Biochemist: What surface of the target does the binder cover?

Structural biologist: A patch of strands and loops on the assimilatory nitrite reductase [NAD(P)H] small subunit from Pseudomonadota, with aromatic side chains, acidic groups and exposed backbone. Everything said here about binding comes from computed structures and outcomes, not from measurements.

Biochemist: The target sequence is: MTNKHFACKVEDVPTDAAKIVTVSNMPIGVFKLNDGFHALLNICPHKGAALCEGPVCGTTKETDSTEFVYDRAGEIVRCAWHGWEFDIRSGEFLVDPKVKTRRFDVSVEGSDIYVHM

The starting design, an 84-residue minibinder, is: GLRREYRRIKRLVYSNRFKEAIRLLKRIFRKYEDPIVRNLAKYAAVYIHEVSKEDTEESRRRIREFWEREIEEEMEEAIERLEQ

A model of the two together, with the target as the first chain:
């Protein structure tokens, strides 16, 4: 059974960065994407950096040549320490999806954003 | 193993042979399952690719400083861990 916890107001979440909040003594980043709001633990599983305070961006994908392609703009958060990139919707590390930061379900009631844990 | 591969890539970086370094880093990314090694390989390859688009004294210096600051210590730790 999860409990609903107030996180922040809808207007508090930037369009190109996370809103950092503390809920139940956990640092959480709340993101606004084109499909709604998402929440991730603000702790990189690599070395414990403040993951969600890194840039919201896309990811660079290799090709068979020496060229690279930038994709998924706005869907990724990159840890500022060692460049670990995470899918904001799933919390999965792009390099190895078996590694994740914790993801929290989000609900919106009026202008109030709640995280469920 | 990874230590020998790393030494080879490091020599290429310090010799400004960036396209070759990128190719080997892409091989490392595909070869190893360790998430730290995989991320370091991708992170380095992308950085070197972007900065070396113009091969200048400045870009060469930036790539060496990046390698020393961001890659060397973390890769050495990963190598030691995998050798145990």
């Amino acid at each position: 059974m999860t409990n609903k916890h107030f996180a922040c107001k809808v207007e508090d979440v930037p369009t190109d960065a996370a809103k950092i909040v503390t809920v139940s003594n956990m640092p959480i980043g709340v993101f606004k994407l084109n499909d709604g709001f998402h929440a991730l633990l603000n702790i990189c599983p690599h070395k414990g950096a403040a993951l969600c305070e890194g840039p919201v961006c896309g990811t660079t994908k290799e090709t068979d040549s020496t060229e690279f392609v930038y994709d998924r703009a706005g869907e990724i958060v990159r840890c500022a320490w060692h460049g670990w990139e995470f899918d904001i919707r799933s919390g999965e590390f792009l390099v190895d999806p078996k590694v994740k930061t914790r993801r929290f379900d989000v609900s919106v009631e009026g202008s109030d954003i709640y995280v469920h844990m | 193993g990874l230590r020998r591969e790393y030494r080879r890539i490091k020599r290429l970086v310090y010799s400004n042979r960036f396209k070759e370094a990128i190719r080997l880093l892409k091989r490392i990314f595909r070869k190893y399952e360790d998430p730290i090694v995989r991320n370091l390989a991708k992170y380095a390859a992308v950085y070197i690719h972007e900065v070396s688009k113009e091969d200048t004294e400045e870009s060469r210096r930036r790539i060496r400083e990046f390698w020393e600051r961001e890659i060397e210590e973390e890769m050495e730790e990963a190598i030691e861990r995998l050798e145990q």

How do they meet?

Structural biologist: Mainly through the binder's second and third helices. Helix 2 lies along the target's E62 to F68, while helix 3 runs from the target's W84 and F93, past E85, to F68. Helix 4 adds salt bridges to the target's K47. Every mutation is in the binder, and each trial is built on and compared with the best design so far, the reference.

Biochemist: What does the first trial, E33K, do?

Structural biologist: The calculation is indifferent to it. This loop glutamate only grazes the target's D96, and the lysine finds no lasting partner. Reversing a charge near an acid might sound useful, but no salt bridge forms.

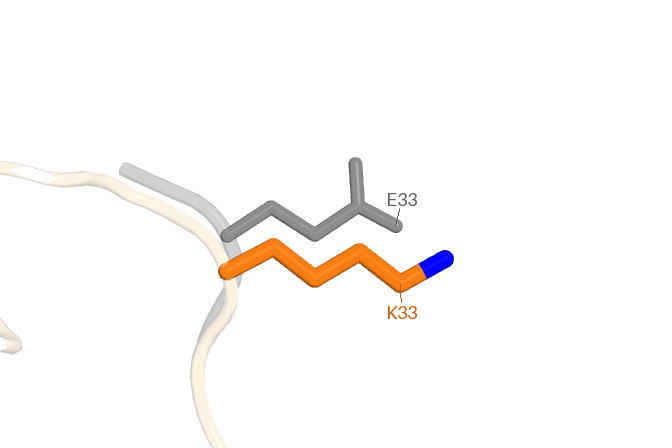
E33K, with no target residue near enough to draw; close-ups show old side chains in gray, new ones in orange and target residues in blue. These views use one predicted model apiece and draw its polar contacts as dashes; the text follows the consensus of the predictions, so the two can differ.

Biochemist: And R23N/N39V?

Structural biologist: Strongly disfavored by the calculation, and no reliable pose emerges. R23 has no stable contact, whereas N39, in helix 3, hydrogen-bonds to the backbone of the target's H82 and rests against its W84 and F93. Valine cannot make that bond with its side chain, so I suspect N39V, though the pair is not separated.

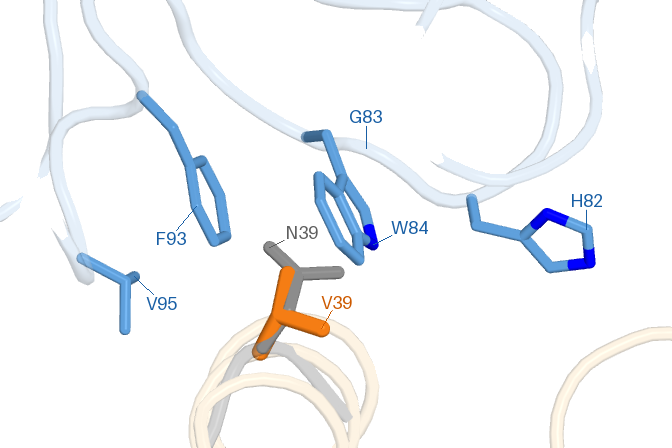
N39V beside the target's H82, G83, W84, F93 and V95.

Biochemist: What about P35R/A45I/E74K?

Structural biologist: The calculation heavily disfavors these, and cannot place the binder with confidence. P35 sits against the target's F93, D96 and V99, A45 brushes its F68, and E74 pairs with its K47. The mutations add bulk at two sites and put like charges together at the third, so any could be responsible.

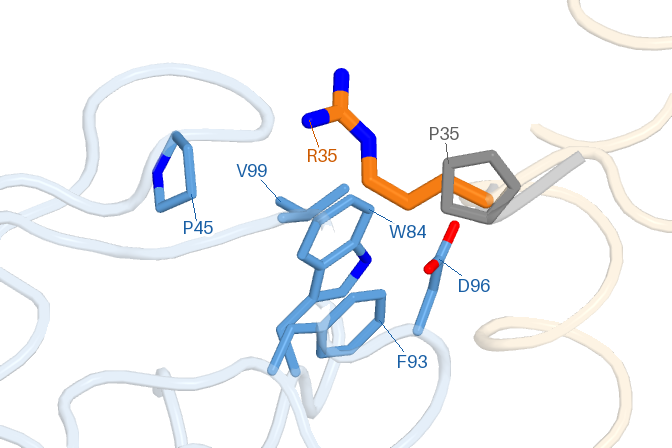
P35R, laid onto the earlier design's pose, with the target's P45, W84, F93, D96 and V99.

Biochemist: And P35S by itself?

Structural biologist: It is disfavored. Serine keeps the contact with the target's D96 but loses its F93 and V99. Proline's compact, nonpolar ring probably suits that hydrophobic spot, and proline is also comfortable at the start of a helix, as here in helix 3.

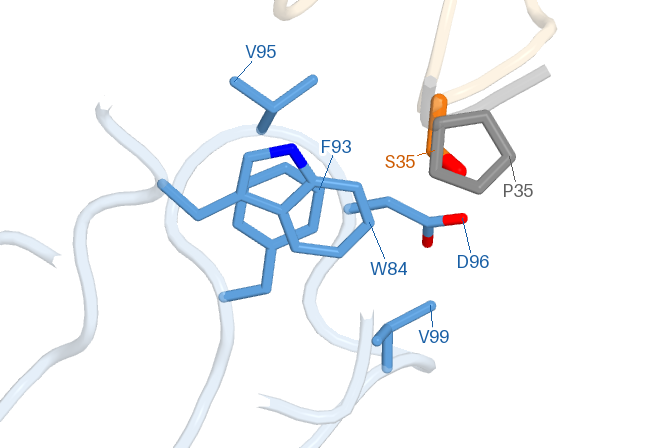
P35S with the target's W84, F93, V95, D96 and V99.

Biochemist: How does A45V fare?

Structural biologist: The calculation disfavors it, and the pose becomes uncertain. Alanine only just reaches the target's F68, so little contact is at stake. Valine branches close to the backbone and may sit awkwardly in helix 3, but that is an inference.

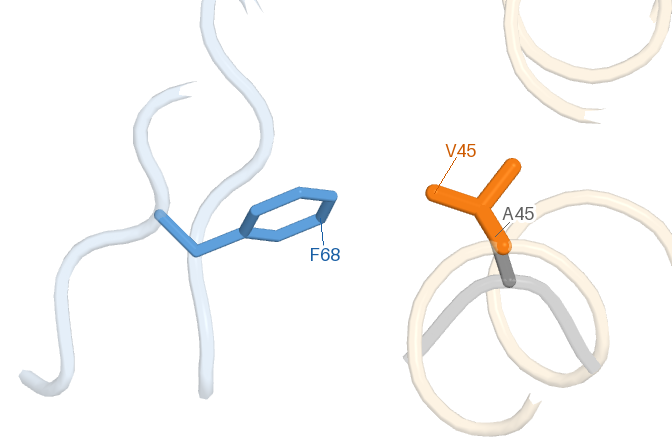
A45V next to the target's F68.

Biochemist: What comes of V37T/H49N/V51T?

Structural biologist: They are neither favored nor disfavored. Positions 37 and 51 of helix 3 make no sustained target contact before or after, and asparagine at 49 leans on the target's F68 as histidine does. The starting design remains the reference.

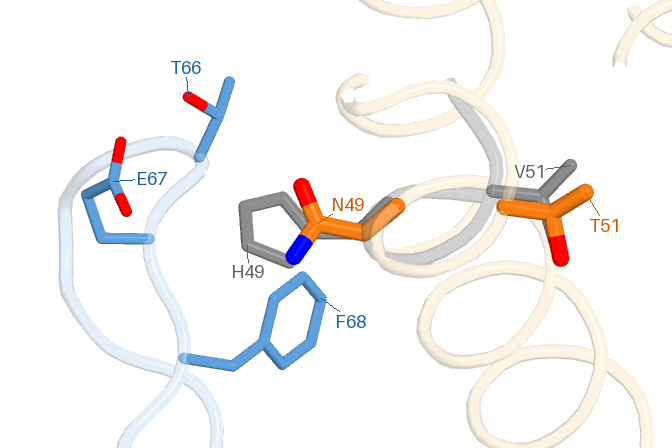
H49N and V51T with the target's T66, E67 and F68.

Biochemist: And K42L?

Structural biologist: That one is disfavored by the calculation. K42, midway along helix 3, hydrogen-bonds to the target's T59 and the backbone of its T60, and forms a salt bridge with its E85. Leucine merely skims the target's T60, E62 and F68. The binder's F29 gains a contact with the target's E62, but that apparently cannot replace the lysine's polar network.

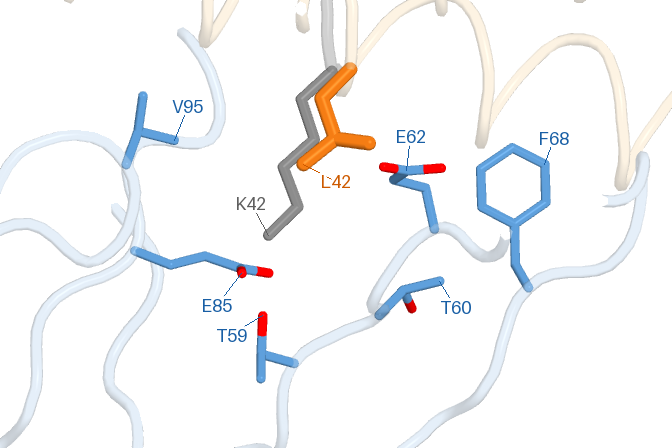
K42L among the target's T59, T60, E62, F68, E85 and V95.

Biochemist: What happens with I22K?

Structural biologist: The calculation favors it, so it becomes the reference. Isoleucine in helix 2 packs against the target's F68, while lysine has no steady partner. The binder also loses the R30 salt bridge to the target's E62 and the K42 bond to the target's T60 backbone. These contacts do not explain the gain.

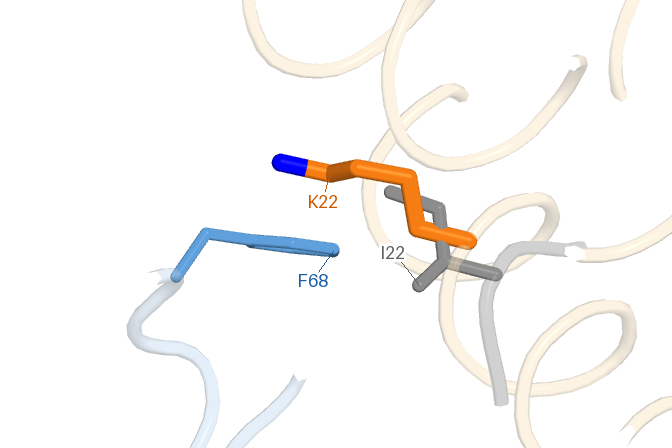
I22K near the target's F68.

Biochemist: Then E80R?

Structural biologist: It comes out about level and is not kept. Neither side chain at this helix 4 position engages the target. A hydrogen bond that the reference makes from E74 to the target's H46 disappears, with little apparent cost.

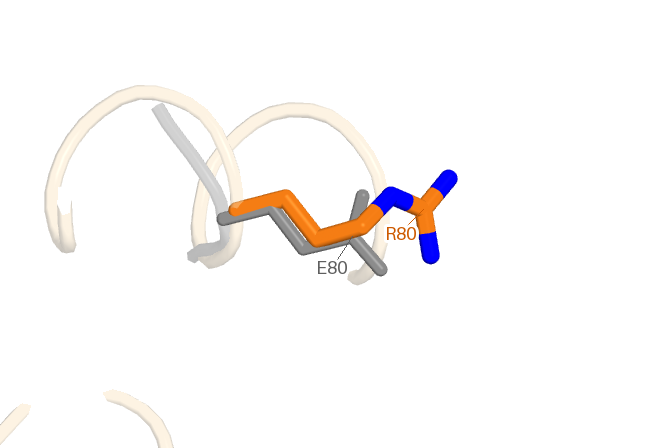
E80R, with no target residue close enough to be drawn.

Biochemist: What about K42Y?

Structural biologist: It is sharply disfavored, leaving no dependable pose. The lysine still holds the target's T59 and E85 in the reference. Tyrosine can hydrogen-bond but, like leucine, lacks the positive charge, and its rigid ring may fit poorly.

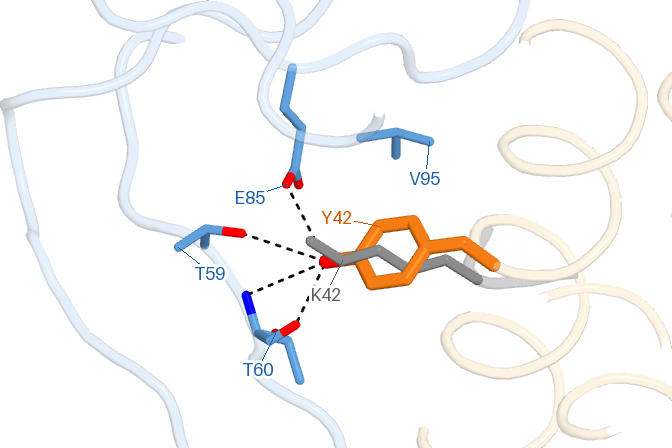
K42Y with the target's T59, T60, E85 and V95.

Biochemist: And N39L/K42R?

Structural biologist: The calculation strongly disfavors the pair, and the binder's placement is unresolved. Leucine cannot make N39's bond to the target's H82 backbone. Arginine keeps the charge, but its broad tip may not fit between the target's T59 and E85. Since both change together, arginine alone remains untested.

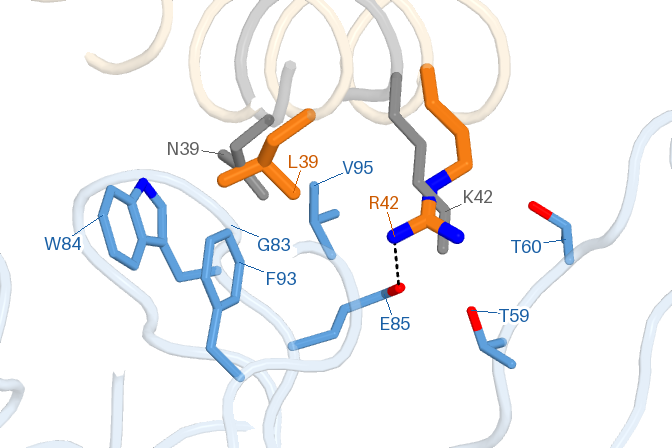
N39L and K42R with the target's T59, T60, G83, W84, E85, F93 and V95.

Biochemist: How about K22I/H49W/E50K?

Structural biologist: This set is favored and becomes the reference. The restored isoleucine packs against the target's T66 and F68. Tryptophan keeps histidine's contact with the target's F68, and also lies against and hydrogen-bonds to its E67. Position 50 gives up a faint touch on the target's T60.

Elsewhere, R23 reaches the target's T66 and K42 regains the target's T60 backbone, while Y43 leaves the target's H82 and G83, and E74 loses the target's K47. Tryptophan's broad ring and NH donor offer a plausible explanation, but no mutation can take sole credit.

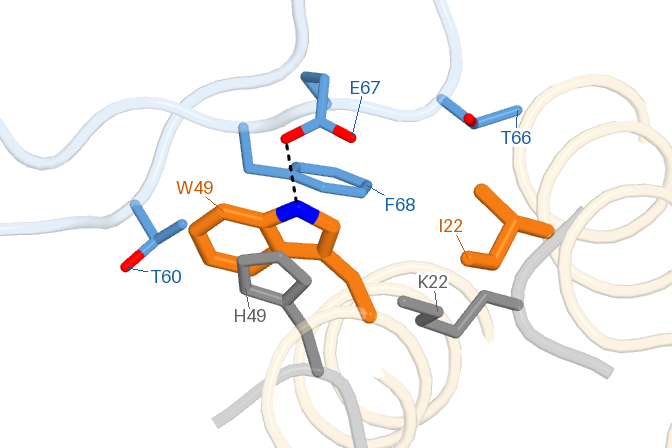
H49W and K22I with the target's T60, T66, E67 and F68.

Biochemist: What does K19I/E33Q/K53V do?

Structural biologist: The calculation disfavors it. Positions 19 and 33 still only graze the target's T66 and D96, respectively, and valine at 53 loses lysine's marginal contact with the target's E67. R30 even recovers its salt bridge to the target's E62. Removing two lysines near an acidic loop may matter, but the contacts give no clear cause.

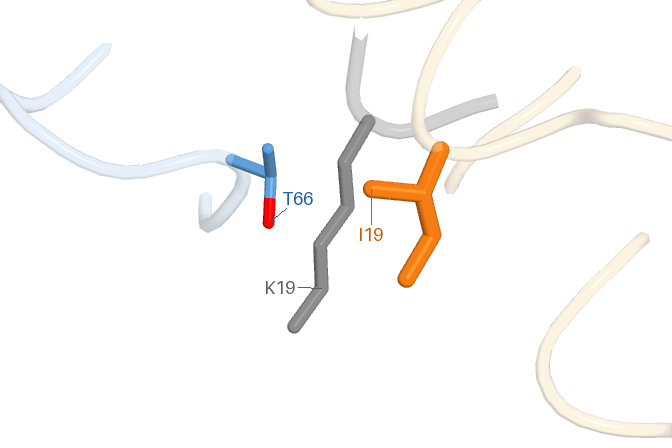
K19I beside the target's T66.

Biochemist: And K26Y/P35F/E74V?

Structural biologist: They are heavily disfavored, with no trustworthy pose. K26 in helix 2 lies against the target's E62 and bonds to the backbone of its T63 and S65, which tyrosine would struggle to reproduce. Phenylalanine may crowd proline's place by the target's F93 and V99, and valine cannot keep E74's bond to the target's H46. The blame cannot be divided.

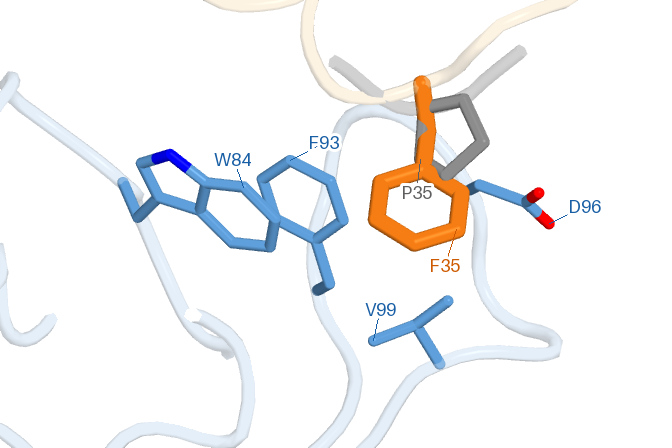
P35F with the target's W84, F93, D96 and V99.

Biochemist: What of N39Q/A45L/W49S?

Structural biologist: The calculation disfavors it by a wide margin. Glutamine keeps asparagine's packing on the target's W84 and F93 and bonds to its G83 backbone. Leucine contacts the target's F68, as alanine does in this reference. Serine, however, loses tryptophan's hold on the target's E67 and F68.

I22 and R23 also lose their target contacts, although K26 gains the target's T66 backbone and F68, and R30 pairs with the target's E62. Lost packing around that loop is a likely cause, though not an isolated one.

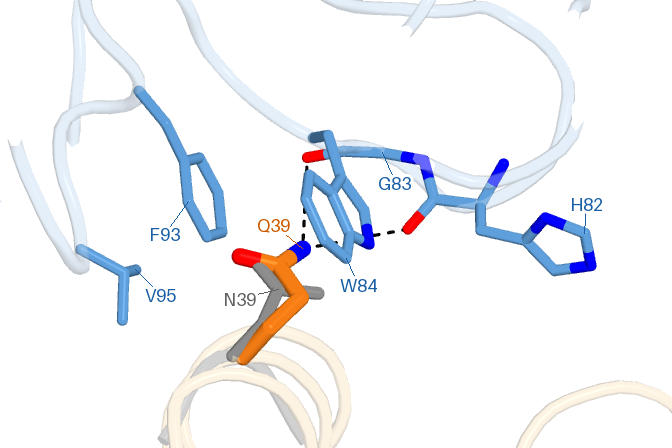
N39Q with the target's H82, G83, W84, F93 and V95.

Biochemist: And I36V/Y43M?

Structural biologist: Strongly favored by the calculation, so both are carried forward. In helix 3, valine keeps isoleucine's contact with the target's W84 but drops the one with its H46. Y43 has no stable contact in the reference, and methionine only brushes the target's H82. Slimmer side chains may let the helix settle better, but the contacts do not account for so large a gain or show which mutation supplies it.

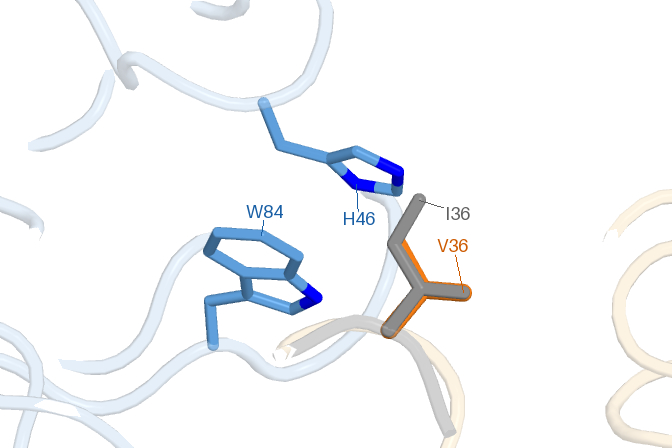
I36V with the target's H46 and W84.

Biochemist: Which design is best overall?

Structural biologist: That one, carrying I36V/Y43M/H49W/E50K, with position 22 back to isoleucine. The calculation favors it greatly over the start and models its interface with confidence. Its sequence is: GLRREYRRIKRLVYSNRFKEAIRLLKRIFRKYEDPVVRNLAKMAAVYIWKVSKEDTEESRRRIREFWEREIEEEMEEAIERLEQ

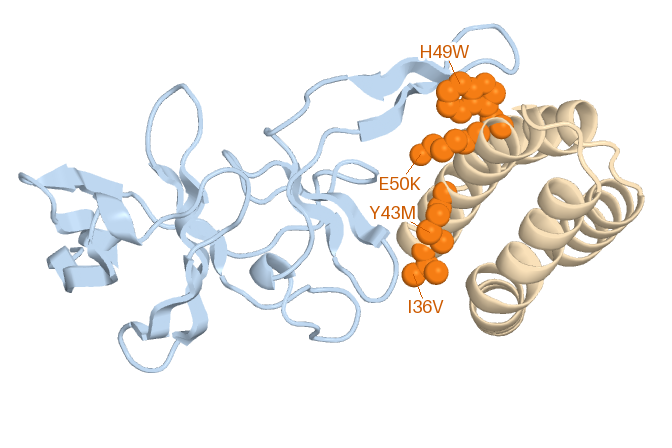
The whole final complex, with the target pale blue, the binder pale orange and side chains that differ from the start as orange spheres.

Biochemist: So what does this target want from a binder?

Structural biologist: The predictions favor compact nonpolar side chains, P35 and V36, against the target's F93, V99 and W84, with F29 and R38 covering its V95. They favor precisely placed polar groups: N39 for the target's H82 backbone, K42 for its T59 and E85, and K26 for its T63 and S65 backbone. Of those three, only K42 is tested alone.

Around the target's F68, the best design uses hydrophobic I22 and V46, plus W49, which also bonds to the target's E67. Position 22 tolerates lysine in an earlier design, and flexible M43 arrives only alongside V36.

The predictions argue against losing the charge at 42, putting serine at 35 or valine at 45, and, less directly, adding bulk at 35 or replacing N39. Charge reversals at binder positions 33 and 80, which scarcely meet the target, bring no predicted benefit.